Designing a minibinder against nitrogenase-associated protein, in questions and answers

The most distinctive feature of this site is a lysine on a target helix, with more lysines close by in the sequence. The target is the bacterial nitrogenase-associated protein, and the binder is an 84-residue minibinder. Structures and binding effects alike are a model's in silico judgement of the interface; nothing here is measured.

Target sequence: MEVIIYVKPECKNNKKQVEMLQSKNHSVTEKNIFEEEWTKEKLRPFFQNQPLEKWHNPYAPRVKSGEISPKNWDEDQVLAEMIQDNYLIRRPLLQAGDRQDCGFDSDLALELMASADVDEVLVCHQAGKVCD
Starting binder sequence: GYKIIFPAEELATIKWNKRAYLASQNFIEFIQGLFGSDDVEAVVVEENGEPAMLVEVDEEPTPEEKKELEERFEEFLKEAKAAQ

Co-folded model of the target and the binder:
């Protein structure tokens, strides 16, 4: 099926996630998360199935340095900050049809990866690129 | 990047069901936390005809970080095996 994935272009983990989705015969469109015109309305659906503490990227530079501490923010503040600093958006963001989720451990990711017809491919790609 | 390799025969026998898949994502999340970076890689590879976990990170790991990673990898193997 057609899948849109929002990634950081040089991230090793995101690159492997794209390859894993393609191995399941999904048509993958990669989007650069830093090039999108984000709004709260556009962002919010990606996070609705996740607890608030899982919305932000804890390894964003300003979080790592201690400059900001997102754990005290409400939903509206988290989204506003993500618009100002796209490093705060937890990656990947996934969209398939009218469904949206975030993280490769999400229910949407699991469903996209759960194609029974390619169990051998799952073995080859569950921890990343595998096999000769 | 810097590559760490963990040979383990058990990797070839993992049936990658939902629980084993999530165990692999938890292992990746641990690596991210240990090294303070979301830009990491963990893949199963074949080295000299044997399965191994290849972990790639951006900075050279300390001996303590390597030990912690090895211990967590052993936990991952137990979790994936228990998911069978």
């Amino acid at each position: 099926m057609e899948v849109i994935i929002y990634v950081k272009p040089e991230c090793k983990n995101n690159k492997k996630q794209v390859e894993m989705l393609q191995s399941k015969n999904h048509s993958v469109t990669e989007k650069n998360i830093f090039e999108e015109e984000w709004t709260k309305e556009k962002l919010r659906p990606f996070f609705q199935n996740q607890p608030l503490e899982k919305w932000h990227n804890p390894y964003a530079p300003r979080v790592k340095s201690g400059e900001i501490s997102p754990k005290n923010w409400d939903e509206d503040q988290v989204l506003a900050e993500m618009i100002q600093d796209n490093y705060l958006i937890r990656r990947p963001l996934l969209q398939a049809g009218d469904r949206q989720d975030c993280g490769f451990d999400s229910d949407l990711a699991l469903e996209l990866m759960a194609s029974a017809d390619v169990d051998e491919v799952l073995v080859c790609h569950q921890a990343g690129k595998v096999c000769d | 990047g810097y590559k760490i390799i963990f040979p383990a025969e058990e990797l070839a026998t993992i049936k990658w069901n939902k629980r084993a898949y999530l165990a692999s994502q938890n292992f990746i999340e641990f690596i991210q936390g240990l090294f303070g970076s979301d830009d990491v890689e963990a893949v199963v590879v074949e080295e000299n005809g044997e399965p191994a976990m290849l972990v790639e990170v951006d900075e050279e790991p300390t001996p303590e970080e390597k030990k912690e990673l090895e211990e967590r990898f052993e936990e991952f193997l137990k979790e994936a095996k228990a998911a069978q």

That lysine is the target's Lys12. In the starting model, the binder's Asp39 and Asp58 form salt bridges with it, while Glu41 and Glu56 lie against it. Elsewhere, the binder's helix 2 runs past the target's Phe104, Asp105, Leu110 and Met113. Each design below is compared with the incumbent, the best design so far.

1. Q: The first design carries one mutation in the binder's strand 2, E41Y. What does it do?
A: The predicted effect is strongly positive, and Tyr41 is carried forward. Glu41 rests against the target's Lys12; Tyr41 reaches both Lys12 and Lys16. Asp39 also gains contact with Lys12, though Val40 loses a backbone-to-backbone hydrogen bond with Asn13. A likely reason is size: the broad aromatic ring can cover the carbon chains of two lysines.

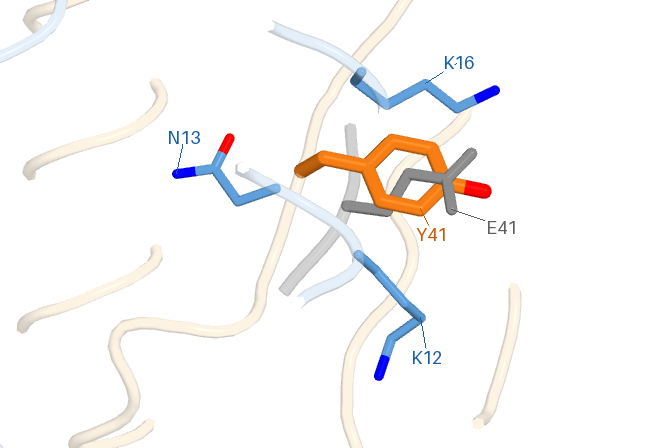
Close-up of E41Y, with the old side chain in gray, the new one in orange and the target's Lys12, Asn13 and Lys16 in blue. In every panel, a dashed line is a polar contact in that particular model; a bond that most other predictions lack is treated as absent in the text.

2. Q: Next comes S37V, in a binder loop. How does the incumbent respond?
A: Here the predicted effect is strongly negative, so Ser37 stays. Ser37 only grazes the target's Tyr59, and with Val37 the model no longer places the binder with confidence. So slight a contact does not explain so large a loss.

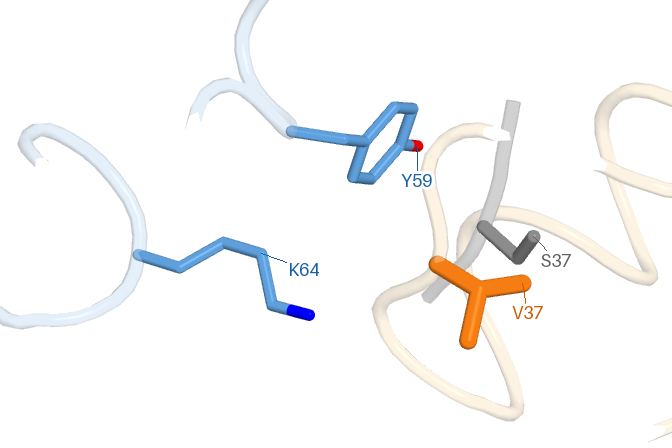
Close-up of S37V beside the target's Tyr59 and Lys64.

3. Q: In the middle of helix 2, the mutation is Q25L. Does a greasier side chain suit this spot?
A: No; the predicted effect is strongly negative, and Gln25 is kept. Gln25 touches the target's Phe104 and Asp105, whereas Leu25 touches only Asp105. Nearby, Lys18 loses Leu110, and Tyr21 loses Met113 and its side-chain hydrogen bond to the backbone of Phe104, gaining only Met20. Perhaps a nonpolar side chain is a poorer neighbor for the charged Asp105.

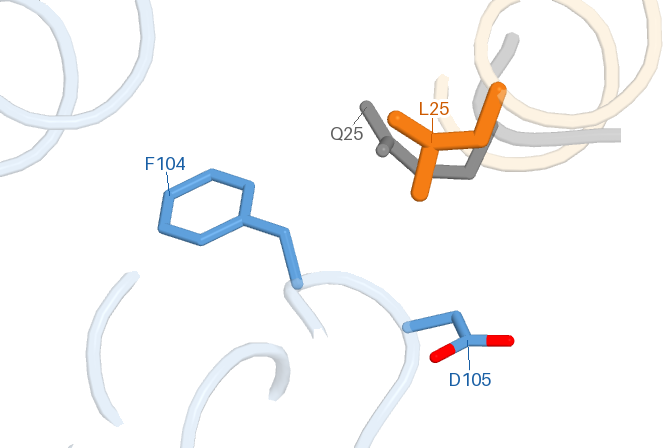
Close-up of Q25L with the target's Phe104 and Asp105.

4. Q: Two mutations arrive together, V40K in a loop and E56Q in strand 3. What is their joint result?
A: The predicted effect is neutral, and the incumbent stands. Lys40, like Val40, makes only marginal contact with the target's Asn13, and Gln56 still lies against Lys12 as Glu56 does. The pose shifts: Asp39 gives up its salt bridge with Lys12 but gains a backbone-to-backbone hydrogen bond with Asn13. These changes may offset each other, and the two mutations cannot be judged separately.

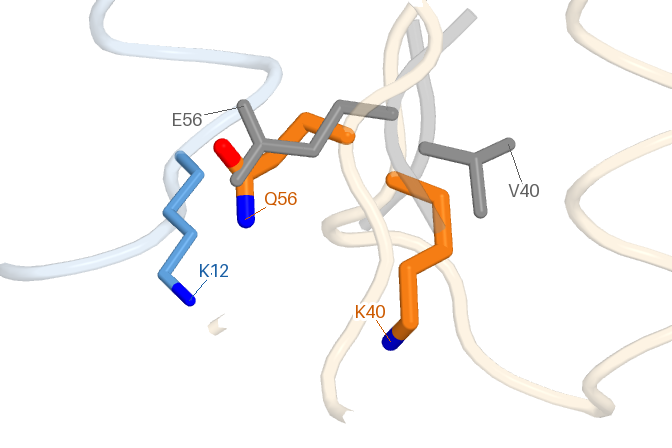
Close-up of V40K and E56Q near the target's Lys12.

5. Q: Another pair follows in the loop region, G36Q and V40D. How does it compare?
A: The predicted effect is positive, and both mutations join the incumbent. Gln36 now lies against the target's Tyr59 and keeps the backbone hydrogen bond to Lys64 that Gly36 makes. Asp40 still has little contact with Asn13. As the pose shifts, Asp38 and Asp39 gain salt bridges with Lys8, and Asp39 pairs backbone to backbone with Asn13 while losing its packing and side-chain hydrogen bond at Lys12. Added contact from Gln36 may help, but no design separates the pair.

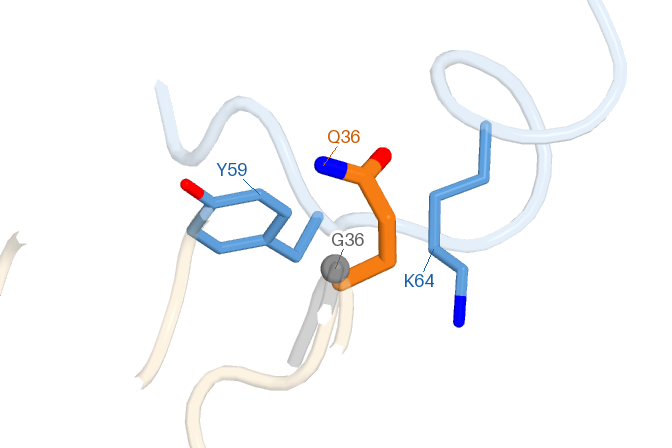
Close-up of G36Q with the target's Tyr59 and Lys64.

6. Q: What if D39Y and Y41K are made together, on either side of Asp40?
A: The predicted effect is strongly negative, so neither is kept. In the incumbent, Asp39 bridges to the target's Lys8, touches Cys11 and pairs with the backbone of Asn13, while Tyr41 covers Lys12, Asn13 and Lys16. The new model is too uncertain to show replacement contacts. Removing a negative charge and adding a positive one beside lysines is a plausible cause, though the blame cannot be divided.

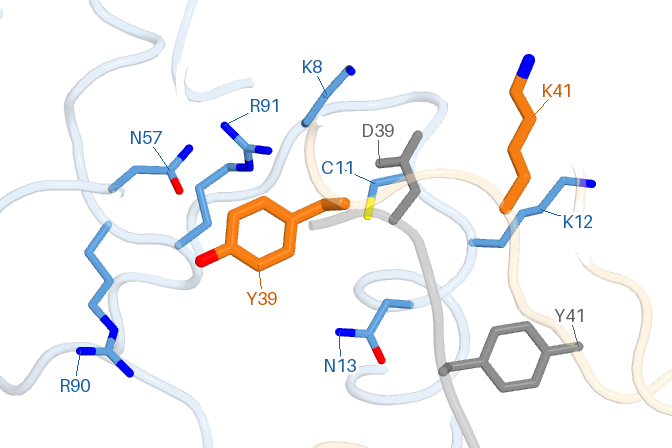
Close-up of D39Y and Y41K among target residues including Lys8, Cys11, Lys12 and Asn13.

7. Q: Y41R is tried alone. Can arginine stand in for tyrosine?
A: Apparently not: the predicted effect is strongly negative, and Tyr41 remains. Tyr41 lies against the target's Lys12, Asn13 and Lys16; with Arg41, the binder has no reliable placement. Like charges repel, so arginine is probably a poor neighbor for these lysines.

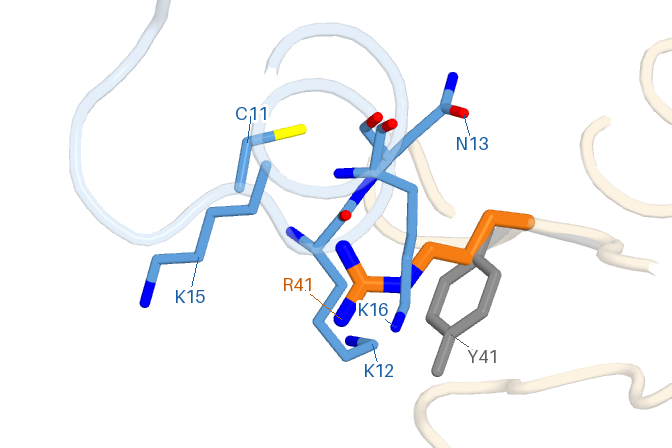
Close-up of Y41R, laid onto the earlier design's pose, with the target's Lys12, Asn13 and Lys16 among the residues drawn.

8. Q: The next design joins Y21F in helix 2 with S37D in a loop. What follows?
A: A strongly negative predicted effect, and the incumbent is unchanged. Tyr21 contacts the target's Phe104, Leu110 and Met113, and its side chain hydrogen-bonds to the backbone of Phe104. Phenylalanine has no hydroxyl for that bond, which may matter, but S37D changes at the same time and the model offers no dependable pose.

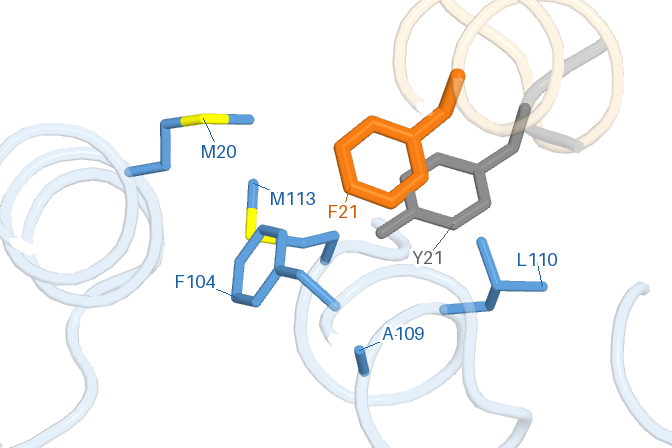
Close-up of Y21F with the target's Met20, Phe104, Leu110 and Met113 among the residues drawn.

9. Q: How much does the acid at position 39 matter when the mutation is D39S?
A: Little, it seems: the predicted effect is neutral, and Asp39 is retained. Ser39 loses the salt bridge with the target's Lys8 and the contact with Cys11, and Asp38 loses its own bridge to Lys8 as the pose shifts. The backbone pairing with Asn13 survives, which may be why the change is tolerated.

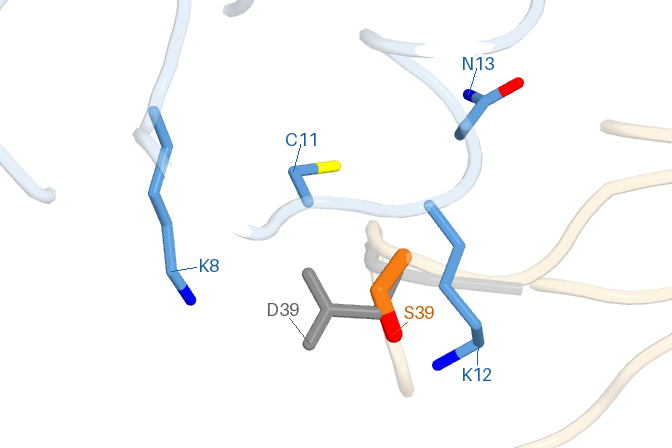
Close-up of D39S with the target's Lys8, Cys11, Lys12 and Asn13.

10. Q: Two neighbors in helix 2 change at once, Y21V and L22F. Is the trade a good one?
A: The predicted effect is strongly negative, and both original residues stay. Val21 keeps only the target's Leu110, losing Phe104, Met113 and the hydrogen bond to the Phe104 backbone. Phe22 keeps Asp105 and adds Leu110. The smaller valine probably leaves part of the surface uncovered, though the effects of the two mutations are not separated.

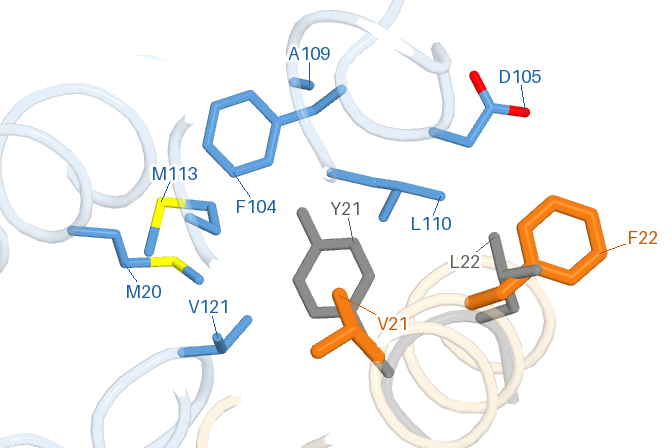
Close-up of Y21V and L22F with the target's Phe104, Asp105, Leu110 and Met113 among the residues drawn.

11. Q: Y21L is now made by itself. Does leucine hold this position?
A: Its predicted effect is strongly negative, so Tyr21 remains in the incumbent. Leucine cannot make the side-chain hydrogen bond to the target's Phe104 backbone, which may contribute. With no trustworthy pose, the fate of the contacts with Phe104, Leu110 and Met113 is unknown.

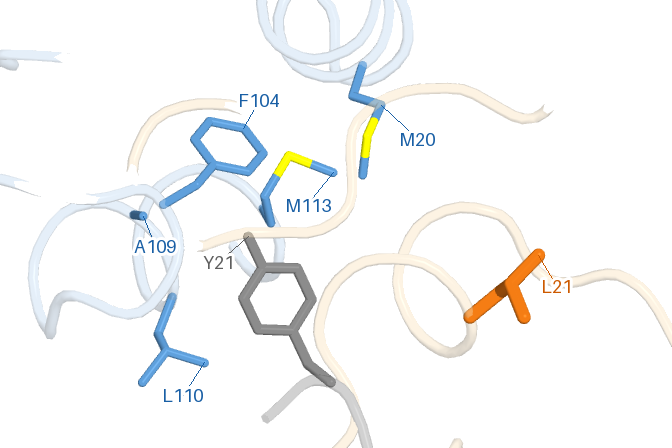
Close-up of Y21L, laid onto the earlier design's pose, with the target's Phe104, Leu110 and Met113 among the residues drawn.

12. Q: The same Y21L returns with N17G, in the loop just before helix 2. What does the pair do?
A: The predicted effect is positive, and both mutations are carried forward. Neither Asn17 nor Gly17 has a steady target contact, yet the pose shifts: Leu21 settles against the target's Met113 and Ala114, and Lys18 gains a salt bridge with Glu111. Asp39 trades its Lys8 bridge for a side-chain hydrogen bond to the backbone of Lys12. Since Y21L alone does badly, Gly17 makes the difference in this background, perhaps because the small residue lets the helix resettle; N17G alone is untested.

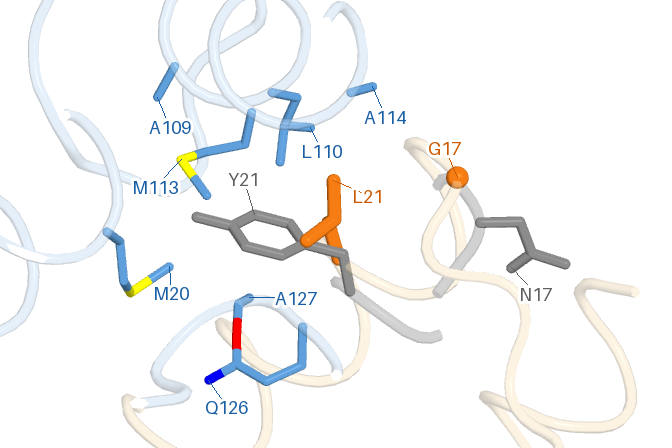
Close-up of N17G and Y21L with the target's Leu110, Met113 and Ala114 among the residues drawn.

13. Q: One turn or less from Leu21, the mutation is K18V. Can valine replace this lysine?
A: The predicted effect is strongly negative, and Lys18 is kept. Lys18 lies along the target's Leu110 and Glu111 and forms a salt bridge with Glu111. Valine carries no charge to replace that bridge, a likely part of the loss, and the model cannot settle on a pose.

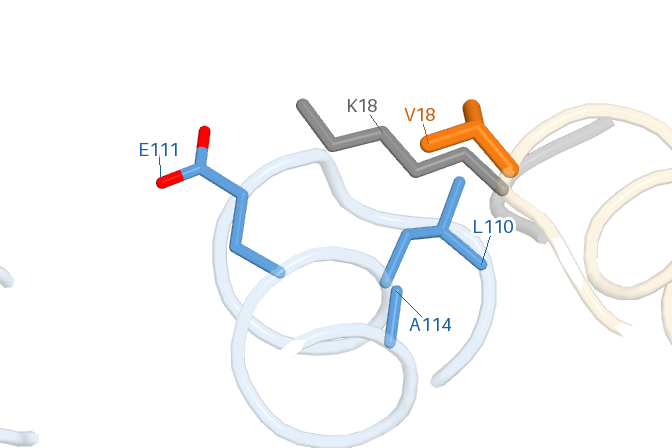
Close-up of K18V, laid onto the earlier design's pose, with the target's Leu110, Glu111 and Ala114.

14. Q: What comes of pairing L11A in helix 1 with Y41L in strand 2?
A: Another strongly negative predicted effect; the incumbent holds. Leu11 has only a fleeting contact with the target's His125, whereas Tyr41 covers Lys12, Asn13 and Lys16. Leucine lacks the aromatic ring, which may weaken that cover, but the pair is not separated and the binder's placement is uncertain.

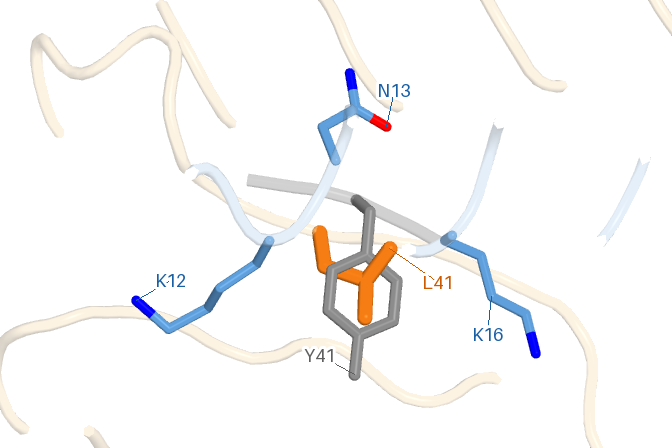
Close-up of Y41L with the target's Lys12, Asn13 and Lys16.

15. Q: Strand 2 also offers A42V, a small increase in size. Is it accepted?
A: It is not: the predicted effect is strongly negative, and Ala42 stays. Ala42 has only a glancing contact with the target's Gly128, and no firm pose emerges with Val42. The contacts leave the loss unexplained.

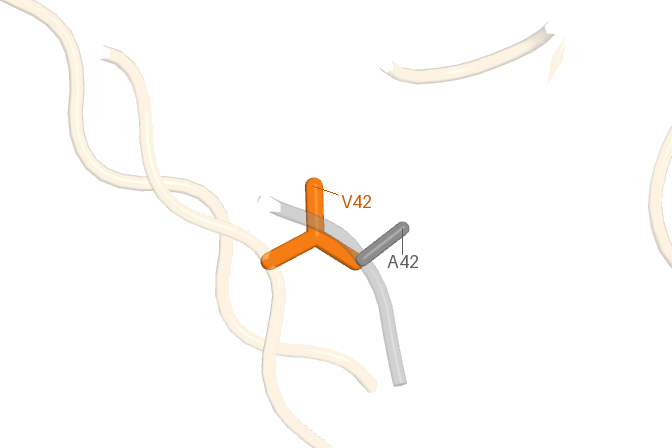
Close-up of A42V, where no target residue is close enough to be drawn.

16. Q: D39K in the loop is combined with E56D in strand 3. How does this design fare?
A: The predicted effect is strongly negative, and neither mutation is adopted. Asp39 bonds with the target's Lys12 through a salt bridge and a hydrogen bond to its backbone, touches Cys11 and pairs with the backbone of Asn13; Glu56 also rests against Lys12. Lysine at 39 would bring like charge toward Lys12, a plausible cause, but E56D is not tested alone and the pose is unclear.

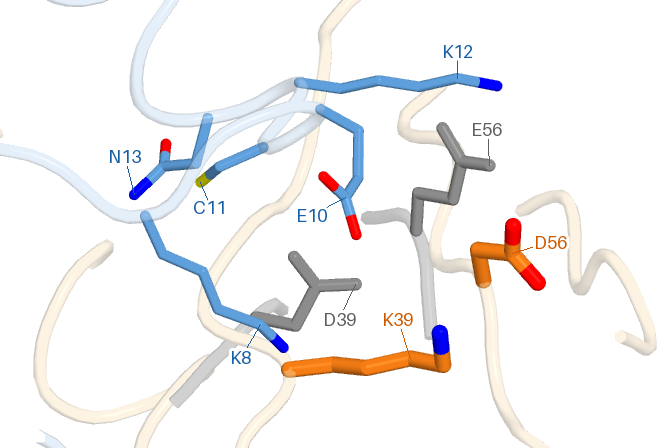
Close-up of D39K and E56D with the target's Lys8, Cys11, Lys12 and Asn13 among the residues drawn.

17. Q: Finally, D39E keeps the charge and lengthens the side chain. Does that change the result?
A: The predicted effect is neutral, so the incumbent keeps Asp39. Glu39 loses its contacts with the target's Lys12 but forms a salt bridge with Lys8, while keeping Cys11 and the backbone pairing with Asn13. Exchanging one lysine partner for another may explain the even result.

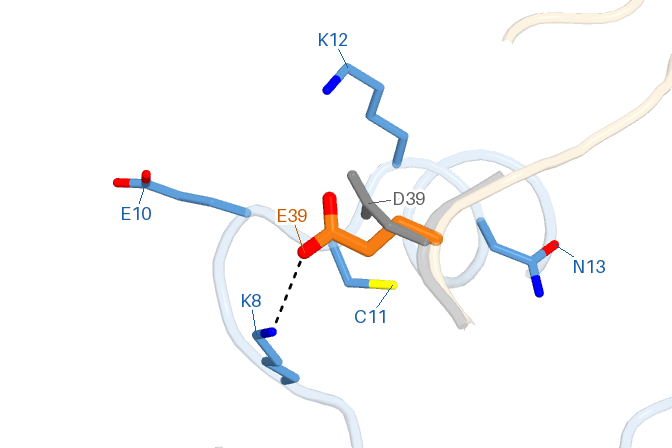
Close-up of D39E with the target's Lys8, Cys11, Lys12 and Asn13 among the residues drawn.

The overall best is the design with E41Y, G36Q, V40D, N17G and Y21L, and its predicted effect relative to the start is strongly positive.

Final binder sequence: GYKIIFPAEELATIKWGKRALLASQNFIEFIQGLFQSDDDYAVVVEENGEPAMLVEVDEEPTPEEKKELEERFEEFLKEAKAAQ

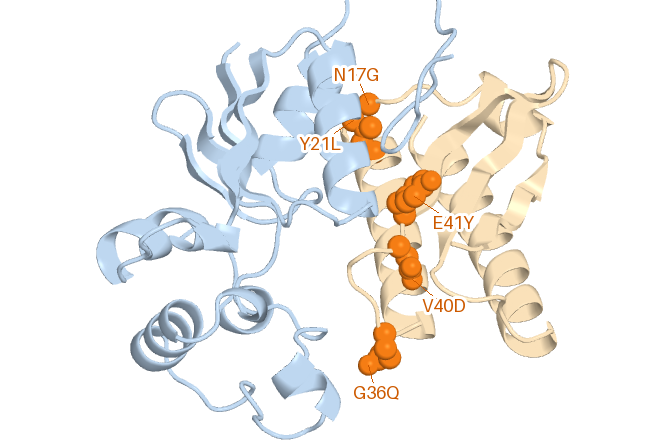
The whole final complex, with the target in pale blue, the binder in pale orange and the side chains that differ from the start as orange spheres.

What does this target want from a binder? Around its Lys8, Lys12 and Lys16, the predictions favor tyrosine at binder position 41. Arginine fares badly there, and lysine and leucine appear only in losing pairs. Position 39 tolerates aspartate, glutamate or serine, all of which keep the backbone pairing with Asn13; lysine and tyrosine there are best avoided, with the doubt that each is tested beside another mutation. Asp58 also bridges to Lys12, but is never varied.

Along helix 2, the predictions favor a positive charge at 18 for the target's Glu111, and polar glutamine rather than leucine at 25, near Phe104 and Asp105. Leucine at 21 works against Met113 and Ala114 only with glycine at 17. Near Tyr59, glutamine at 36 is promising, though it is credited only together with Asp40. Valine is best avoided at 37 and 42, even though the original residues there have little contact with the target.